Substitutions in a minibinder against the EIIA component of a bacterial PTS system

The target was the PTS system N,N'-diacetylchitobiose-specific EIIA component from Escherichia coli.

Target sequence: MMDLDNIPDTQTEAEELEEVVMGLIINSGQARSLAYAALKQAKQGDFAAAKAMMDQSRMALNEAHLVQTKLIEGDAGEGKMKVSLVLVHAQDHLMTSMLARELITELIELHEKLKA

Starting binder sequence: SSEAAEIAALQKKLASQAVNVFKFAKDVGIEEPKALRRFMLTGAKYFVKHYPKLLTKGDEDDLLDELLEAFAVFKETGDEDLAANMVLEFVESQ

Here is the predicted structure of the unmutated complex.
Amino acid sequence: MMDLDNIPDTQTEAEELEEVVMGLIINSGQARSLAYAALKQAKQGDFAAAKAMMDQSRMALNEAHLVQTKLIEGDAGEGKMKVSLVLVHAQDHLMTSMLARELITELIELHEKLKA
Amino acid sequence: SSEAAEIAALQKKLASQAVNVFKFAKDVGIEEPKALRRFMLTGAKYFVKHYPKLLTKGDEDDLLDELLEAFAVFKETGDEDLAANMVLEFVESQ
Repeated sequence: MMDLDNIPDTQTEAEELEEVVMGLIINSGQARSLAYAALKQAKQGDFAAAKAMMDQSRMALNEAHLVQTKLIEGDAGEGKMKVSLVLVHAQDHLMTSMLARELITELIELHEKLKA
Repeated sequence: SSEAAEIAALQKKLASQAVNVFKFAKDVGIEEPKALRRFMLTGAKYFVKHYPKLLTKGDEDDLLDELLEAFAVFKETGDEDLAANMVLEFVESQ
């Protein structure tokens, strides 16, 4: 009945990979949203709120990195992680969110100096 | 501070994260019904695991159905707040 290509442990690992990818999606999206909200606060002169939101944005990006690291560690001794198109697109969202946060950090600093 | 305030904050956070899932799915252009359902099931499982104060394993299938409905509304209207409120009302009713 069971063939060589249908192993229950393989299905469980696929589900764990999907969860990791979902975490990347959610945390990168949240980091980007928080960074833009922080910029809005800085434009209104509330630099304390902006800094708090940028810290939350950084923590969301750190969560994405930790989740990805756990996937790599969980694959240790099993072979290479399979790359899906959803994973590739999620990684693009992570990278663009990182860039957005870096640029917004500079923009917030500029706004703060202009108000000083 | 109360537990009720903490629960309300978690519910709002979950609804906001669901919108990020919807925006991702729309950006990728996931149209095939089985692929979309599998993607949203992954989202439902994520929320059940990461929001144990709001959801249990038994909520997974109902949450999946709500995510699919809210996503359809999001695709049709582009209204992030409407989609978030649908998810929020669902988790508030649990």

All structures and outcomes were computed by a prediction model, not measured, and real binding may differ.

When Asn20→Gln/Phe24→Ile/Tyr46→Val was modeled in the binder, the stability of the complex was about unchanged. On binder helix 1, Gln20 added packing with target Gln30 and hydrogen-bonded to target Ser33, while Ile24 lost the phenyl ring's contacts with target Val86 and Ala90. On helix 2, Val46 kept target Met22 but exchanged Gly23 and Ile26 for Glu19. Gains and losses may have canceled, and the starting design was retained.

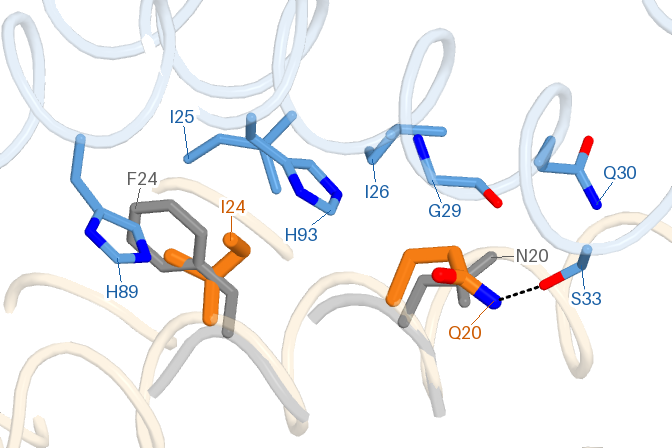
Phe24→Ile and Asn20→Gln, with old side chains in gray, new ones in orange, and target residues including Ile25, Gln30, Ser33 and His93 in blue. These views use one predicted model apiece and draw its polar contacts as dashes; the text goes by what most predictions agree on, which may be fewer bonds.

Comparing Tyr46→Trp with the starting design, the predicted advantage in binding went to the variant. Both rings lay against target Met22, Gly23 and Ile26. The larger indole probably covered more of this nonpolar patch, where glycine's lack of a side chain leaves room for a broad ring. This variant became the best design so far.

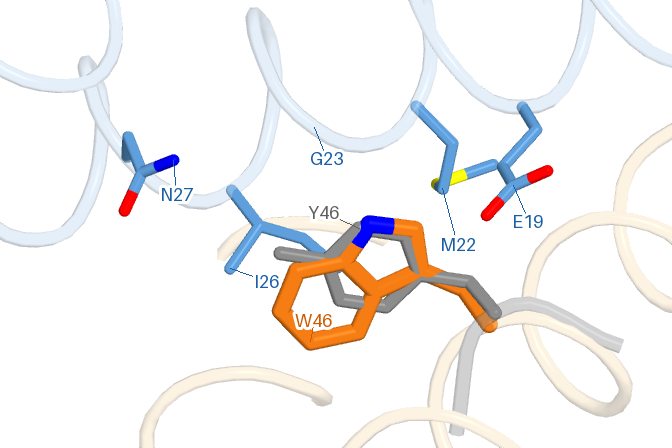
Tyr46→Trp beside target Glu19, Met22, Gly23 and Ile26.

With Val28→Trp/Thr42→Val, the complex was predicted to form about as readily as before. Trp28, on helix 1, extended the valine's contact with target His89 to Leu85 and Val86. Val42, on helix 2, met target Glu18 and Met22 as the similarly sized threonine had. Binder Arg38 also came near target Lys82, and repulsion may have offset the added packing. Neither substitution was kept.

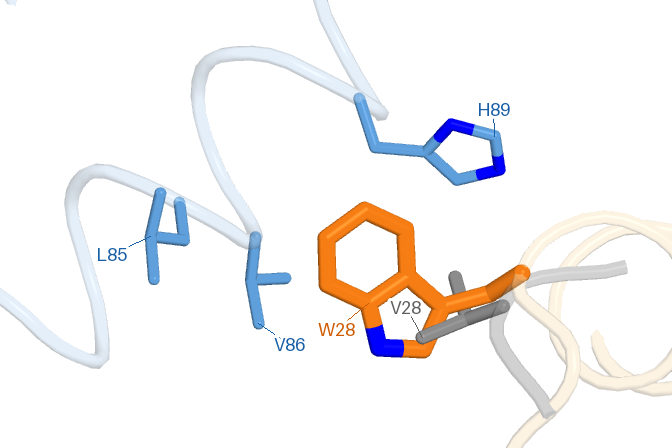
Val28→Trp beside target Leu85, Val86 and His89.

Once Lys49→Tyr was introduced, the computed verdict was impaired binding. The lysine, on helix 2, had rested against target Glu19 and formed a salt bridge with it. The uncharged tyrosine gave up both interactions and met target Met1 instead, probably a poor exchange given how mobile chain ends tend to be. Lys49 was retained.

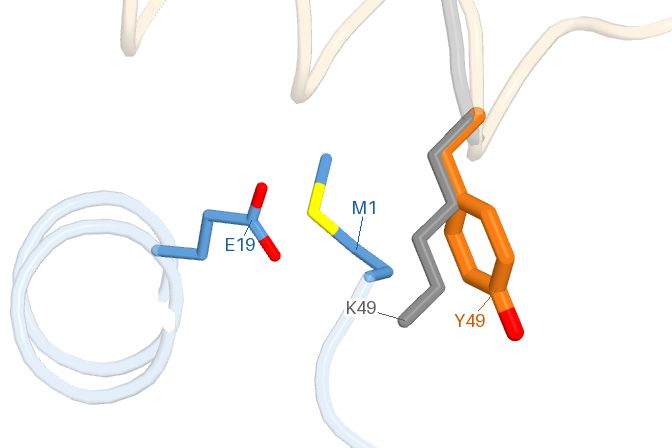
Lys49→Tyr with target Met1 and Glu19.

Phe24→His/Thr42→Tyr, placed in the best design so far, appeared unfavorable to predicted binding. His24 hydrogen-bonded to target His93 but lost Val86 and Ala90, and Tyr42 lost target Met22. The salt bridge from binder Arg38 to target Glu18 also disappeared. Reduced nonpolar contact was a plausible cause, although neither substitution could be singled out, and both were dropped.

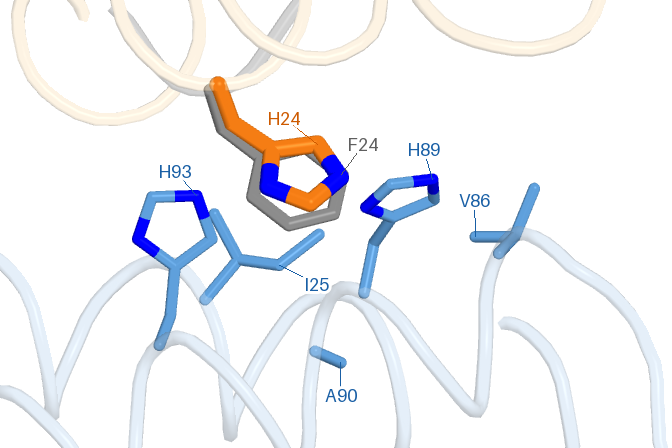
Phe24→His among target Ile25, Val86, His89, Ala90 and His93.

When Val21→Trp/Phe24→Leu was modeled, the complex was greatly destabilized. The binder could not be placed reliably, so there were no new contacts to interpret. Val21, on helix 1, had sat against target Met22 and Ile26. Tryptophan may have been too bulky there, but the ring at position 24 was removed at the same time. The variant was discarded.

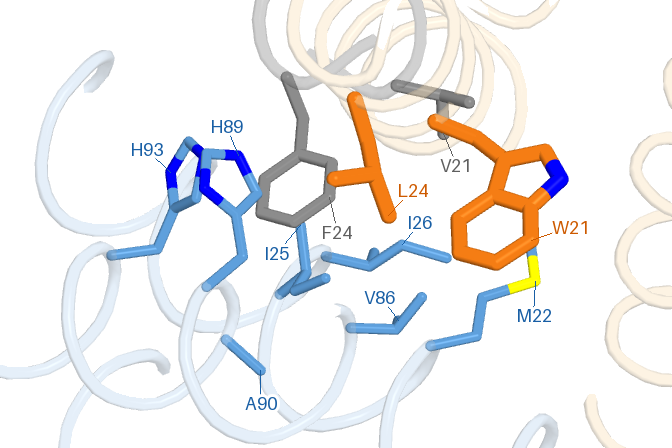
Val21→Trp/Phe24→Leu with target residues including Met22, Ile25, Ile26 and His89.

Between Gly43→Lys and the best design so far, predicted binding was essentially tied. The glycine, on helix 2, had only grazed target Met22, whereas lysine lay against it and formed a salt bridge with target Glu18. However, binder Gln17 and Asn20 lost their hydrogen bonds to target Gln30 and Ser33, and binder Val21 left target Ile26. Losses on one helix may have balanced gains on the other, and the lysine was not adopted.

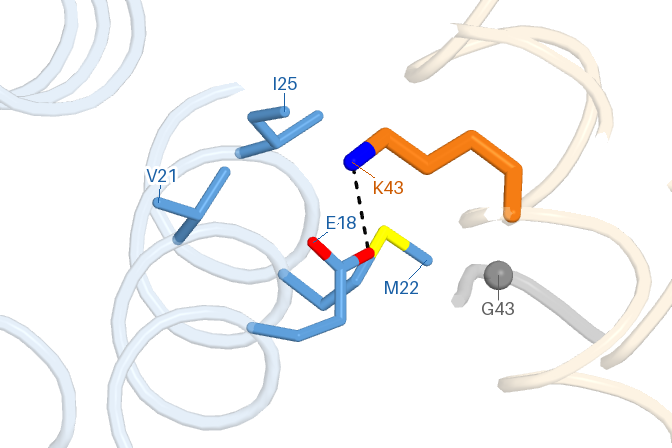
Gly43→Lys beside target Glu18, Val21, Met22 and Ile25.

With Phe24→Ile alone, the complex was expected to form less readily. Isoleucine kept target Ile25, His89 and His93 but again lost Val86 and Ala90, suggesting that a short, branched side chain could not span this site as the flat ring did. The accompanying substitutions in the first variant may have masked that cost. Phe24 stayed in place.

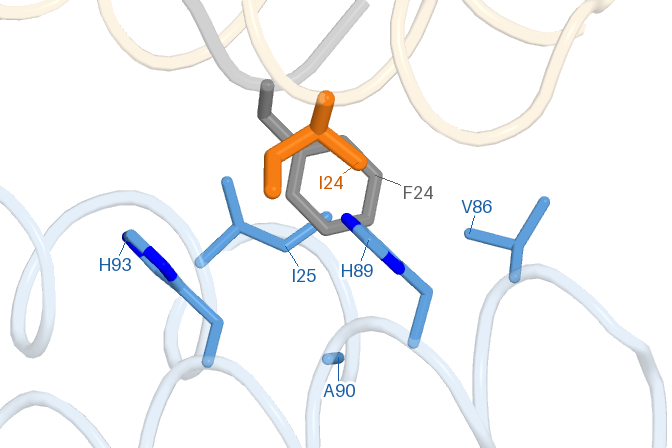
Phe24→Ile among target Ile25, Val86, His89, Ala90 and His93.

On introducing Phe24→Asp/Phe39→Leu/Lys45→Arg, the prediction was for weaker binding. Asp24 hydrogen-bonded to target His89 and His93, but it lost Val86 and Ala90 and brought a charge into a partly nonpolar site. On helix 2, Leu39 kept target Met22 but lost Ile25, while Arg45, like the lysine, only brushed target Glu15. The new hydrogen bonds apparently did not repay the lost packing, and the variant was rejected.

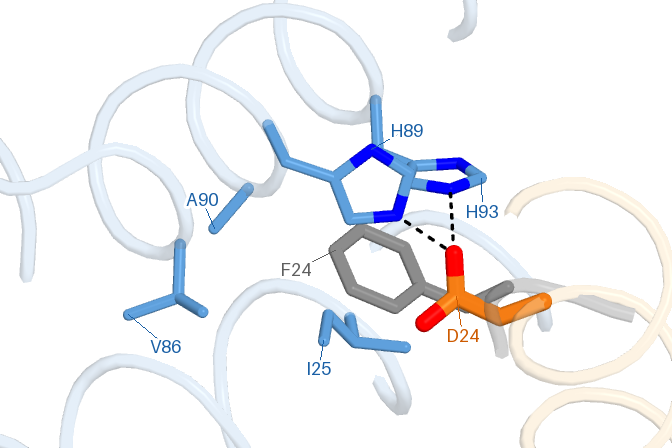
Phe24→Asp among target Ile25, Val86, His89, Ala90 and His93.

Lys45→Arg/Phe71→His, added to the best design so far, seemed favorable to binding in the model. Arg45 had no persistent target contact, where the lysine had marginally reached target Glu15, and position 71 on helix 3 had none before or after. Binder Asp27 gained packing against target His93, but the contacts did not clearly explain the improvement. Both substitutions were carried forward.

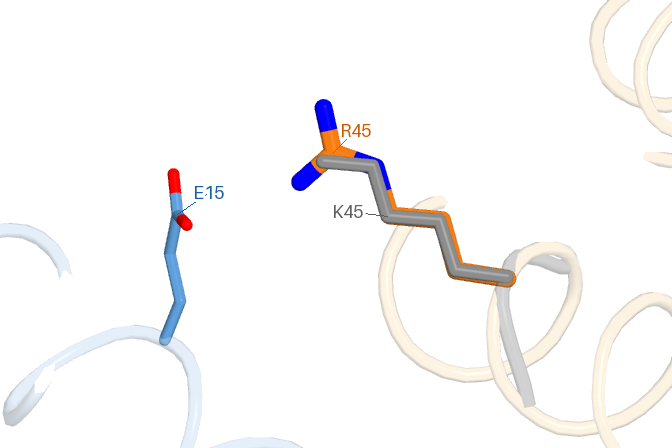
Lys45→Arg with target Glu15.

When Val28→Ala/Arg38→His/Gly43→Ala was modeled, the complex was slightly stabilized. Ala28 still reached target His89. On helix 2, His38 replaced the arginine's salt bridge to target Glu18 with a hydrogen bond and packing, and Ala43 set a methyl group against target Met22. Binder Val21 and Asp27 lost packing with target Met22 and His93, respectively. Alanine favors a helix more than glycine does, which may have helped, but the contributions were not separable. All three substitutions were kept.

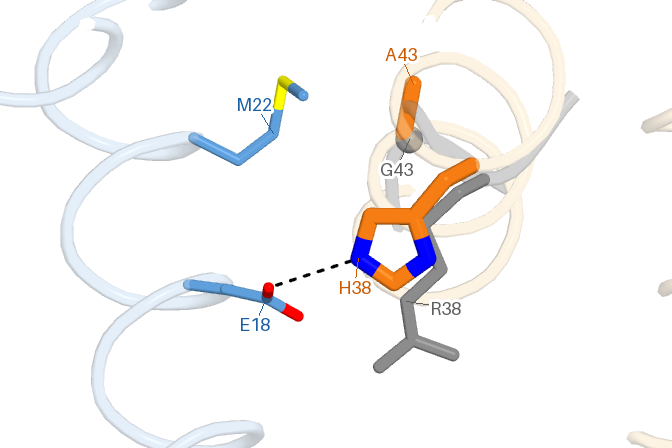
Arg38→His and Gly43→Ala beside target Glu18 and Met22.

Setting Gln17→Lys against the best design so far gave neither a clear edge in predicted binding. Lysine preserved the contact with target Ile26 and lay along target Gln30 instead of hydrogen-bonding to it. That bond therefore seemed replaceable by the packing of another long side chain. Gln17 was retained.

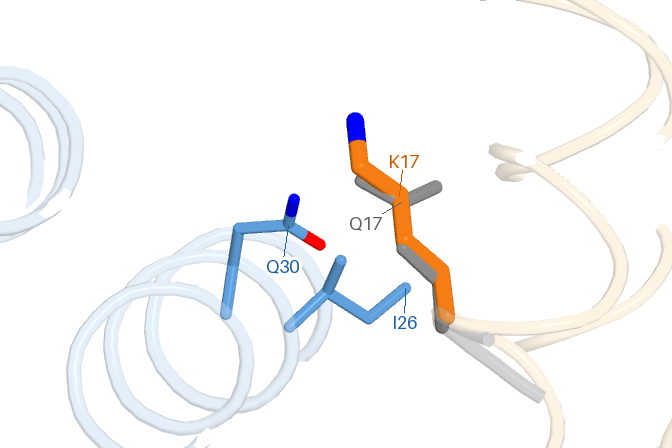
Gln17→Lys beside target Ile26 and Gln30.

After Ala28→Ser/Thr42→His/Trp46→Ile, the complex was predicted to form far less readily, and no dependable binding geometry emerged. Trp46 had covered target Glu19, Met22, Gly23 and Ile26, so removing its ring may have been costly. Yet valine had been tolerated there in the first variant, and crowding of target Glu18 and Met22 by His42, or a polar Ser28 beside target His89, could also have contributed. The variant was discarded.

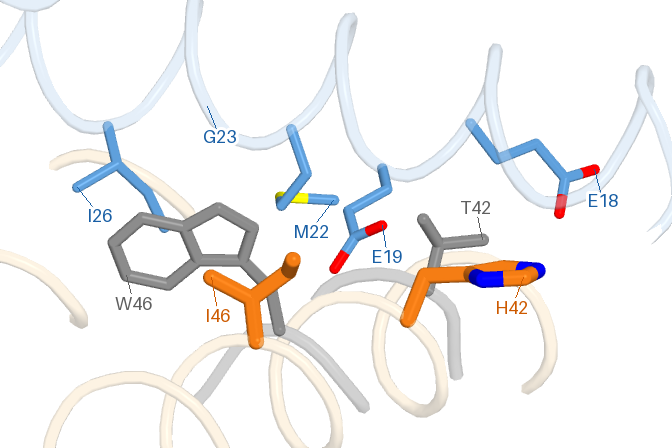
Trp46→Ile and Thr42→His with target Glu18, Glu19, Met22, Gly23 and Ile26.

For Phe24→Tyr/Trp46→Tyr/Lys49→His, the computed verdict on binding was impairment. Tyr24 hydrogen-bonded to the backbone of target Val86 and Ala90 but no longer packed against Val86. Tyr46 lost the tryptophan's contact with target Glu19, and His49 made a hydrogen bond to that glutamate in place of a salt bridge. Reversing the earlier gain at position 46 might alone have explained the result, leaving the effect of Tyr24 uncertain. None of the three was kept.

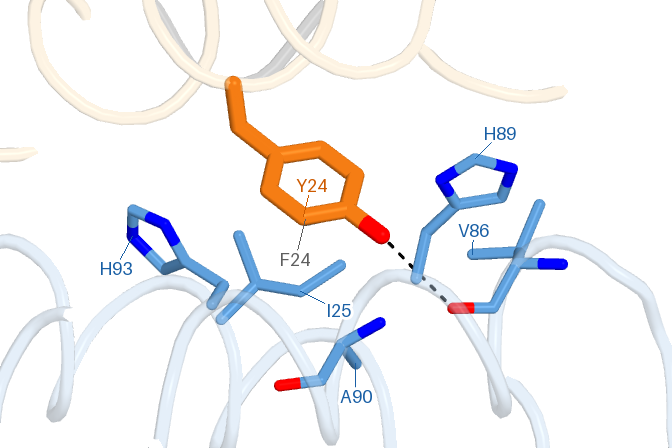
Phe24→Tyr among target Ile25, Val86, His89, Ala90 and His93.

Leu41→Arg, placed in the best design so far, appeared inconsequential for predicted binding. Neither side chain at this helix 2 position engaged the target consistently. Elsewhere, binder Asp27, Thr42 and Lys57 gained contacts with target His93, Glu19 and Asp9, respectively, while binder Lys49 lost its salt bridge to target Glu19. The bridge thus seemed dispensable or open to compensation. Leu41 was retained.

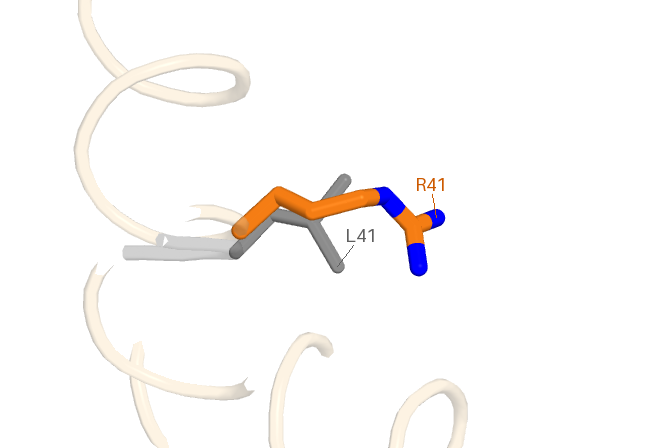
Leu41→Arg, with no target residue near enough to be drawn.

The best design overall carried Val28→Ala/Arg38→His/Gly43→Ala/Lys45→Arg/Tyr46→Trp/Phe71→His. It was predicted to bind far better than the starting design, with moderate confidence in the modeled interface.

Final binder sequence: SSEAAEIAALQKKLASQAVNVFKFAKDAGIEEPKALRHFMLTAARWFVKHYPKLLTKGDEDDLLDELLEAHAVFKETGDEDLAANMVLEFVESQ

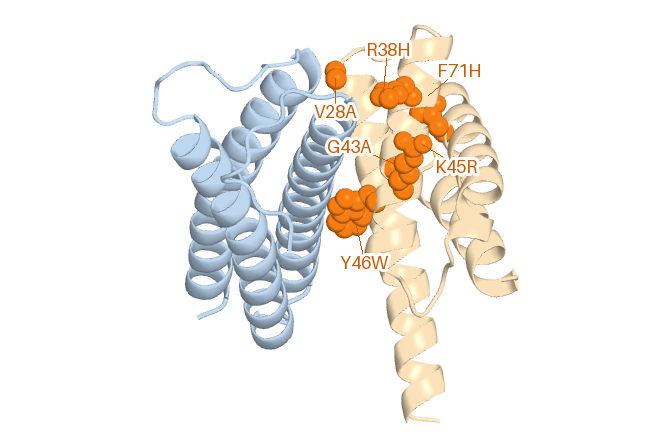
The final complex, with the target in pale blue, the binder in pale orange, and side chains that differ from the start as orange spheres.

Overall, the predictions favored a largely nonpolar face on binder helices 1 and 2, built around two aromatic residues. Phe24 spanned target Ile25, Val86, His89, Ala90 and His93, and Trp46 covered target Glu19, Met22, Gly23 and Ile26. Binder Val21, Phe39, Ala43 and Phe47 completed the packing over target Met22, Ile25 and Ile26. Polar partners surrounded this core: binder Gln17 with target Gln30, binder Asn20 with target Ser33, binder His38 with target Glu18, and binder Lys49 with target Glu19. Position 28 accommodated both small and large nonpolar side chains, and position 42 accommodated compact threonine or valine.

The predictions argued against replacing Phe24 with a smaller or more polar residue, and against tyrosine in place of Lys49. Bulky rings at positions 21 and 42 were also associated with weaker predicted binding, although they were tested only alongside other substitutions. Preserving the existing packing was generally favored over trading it for new hydrogen bonds or salt bridges.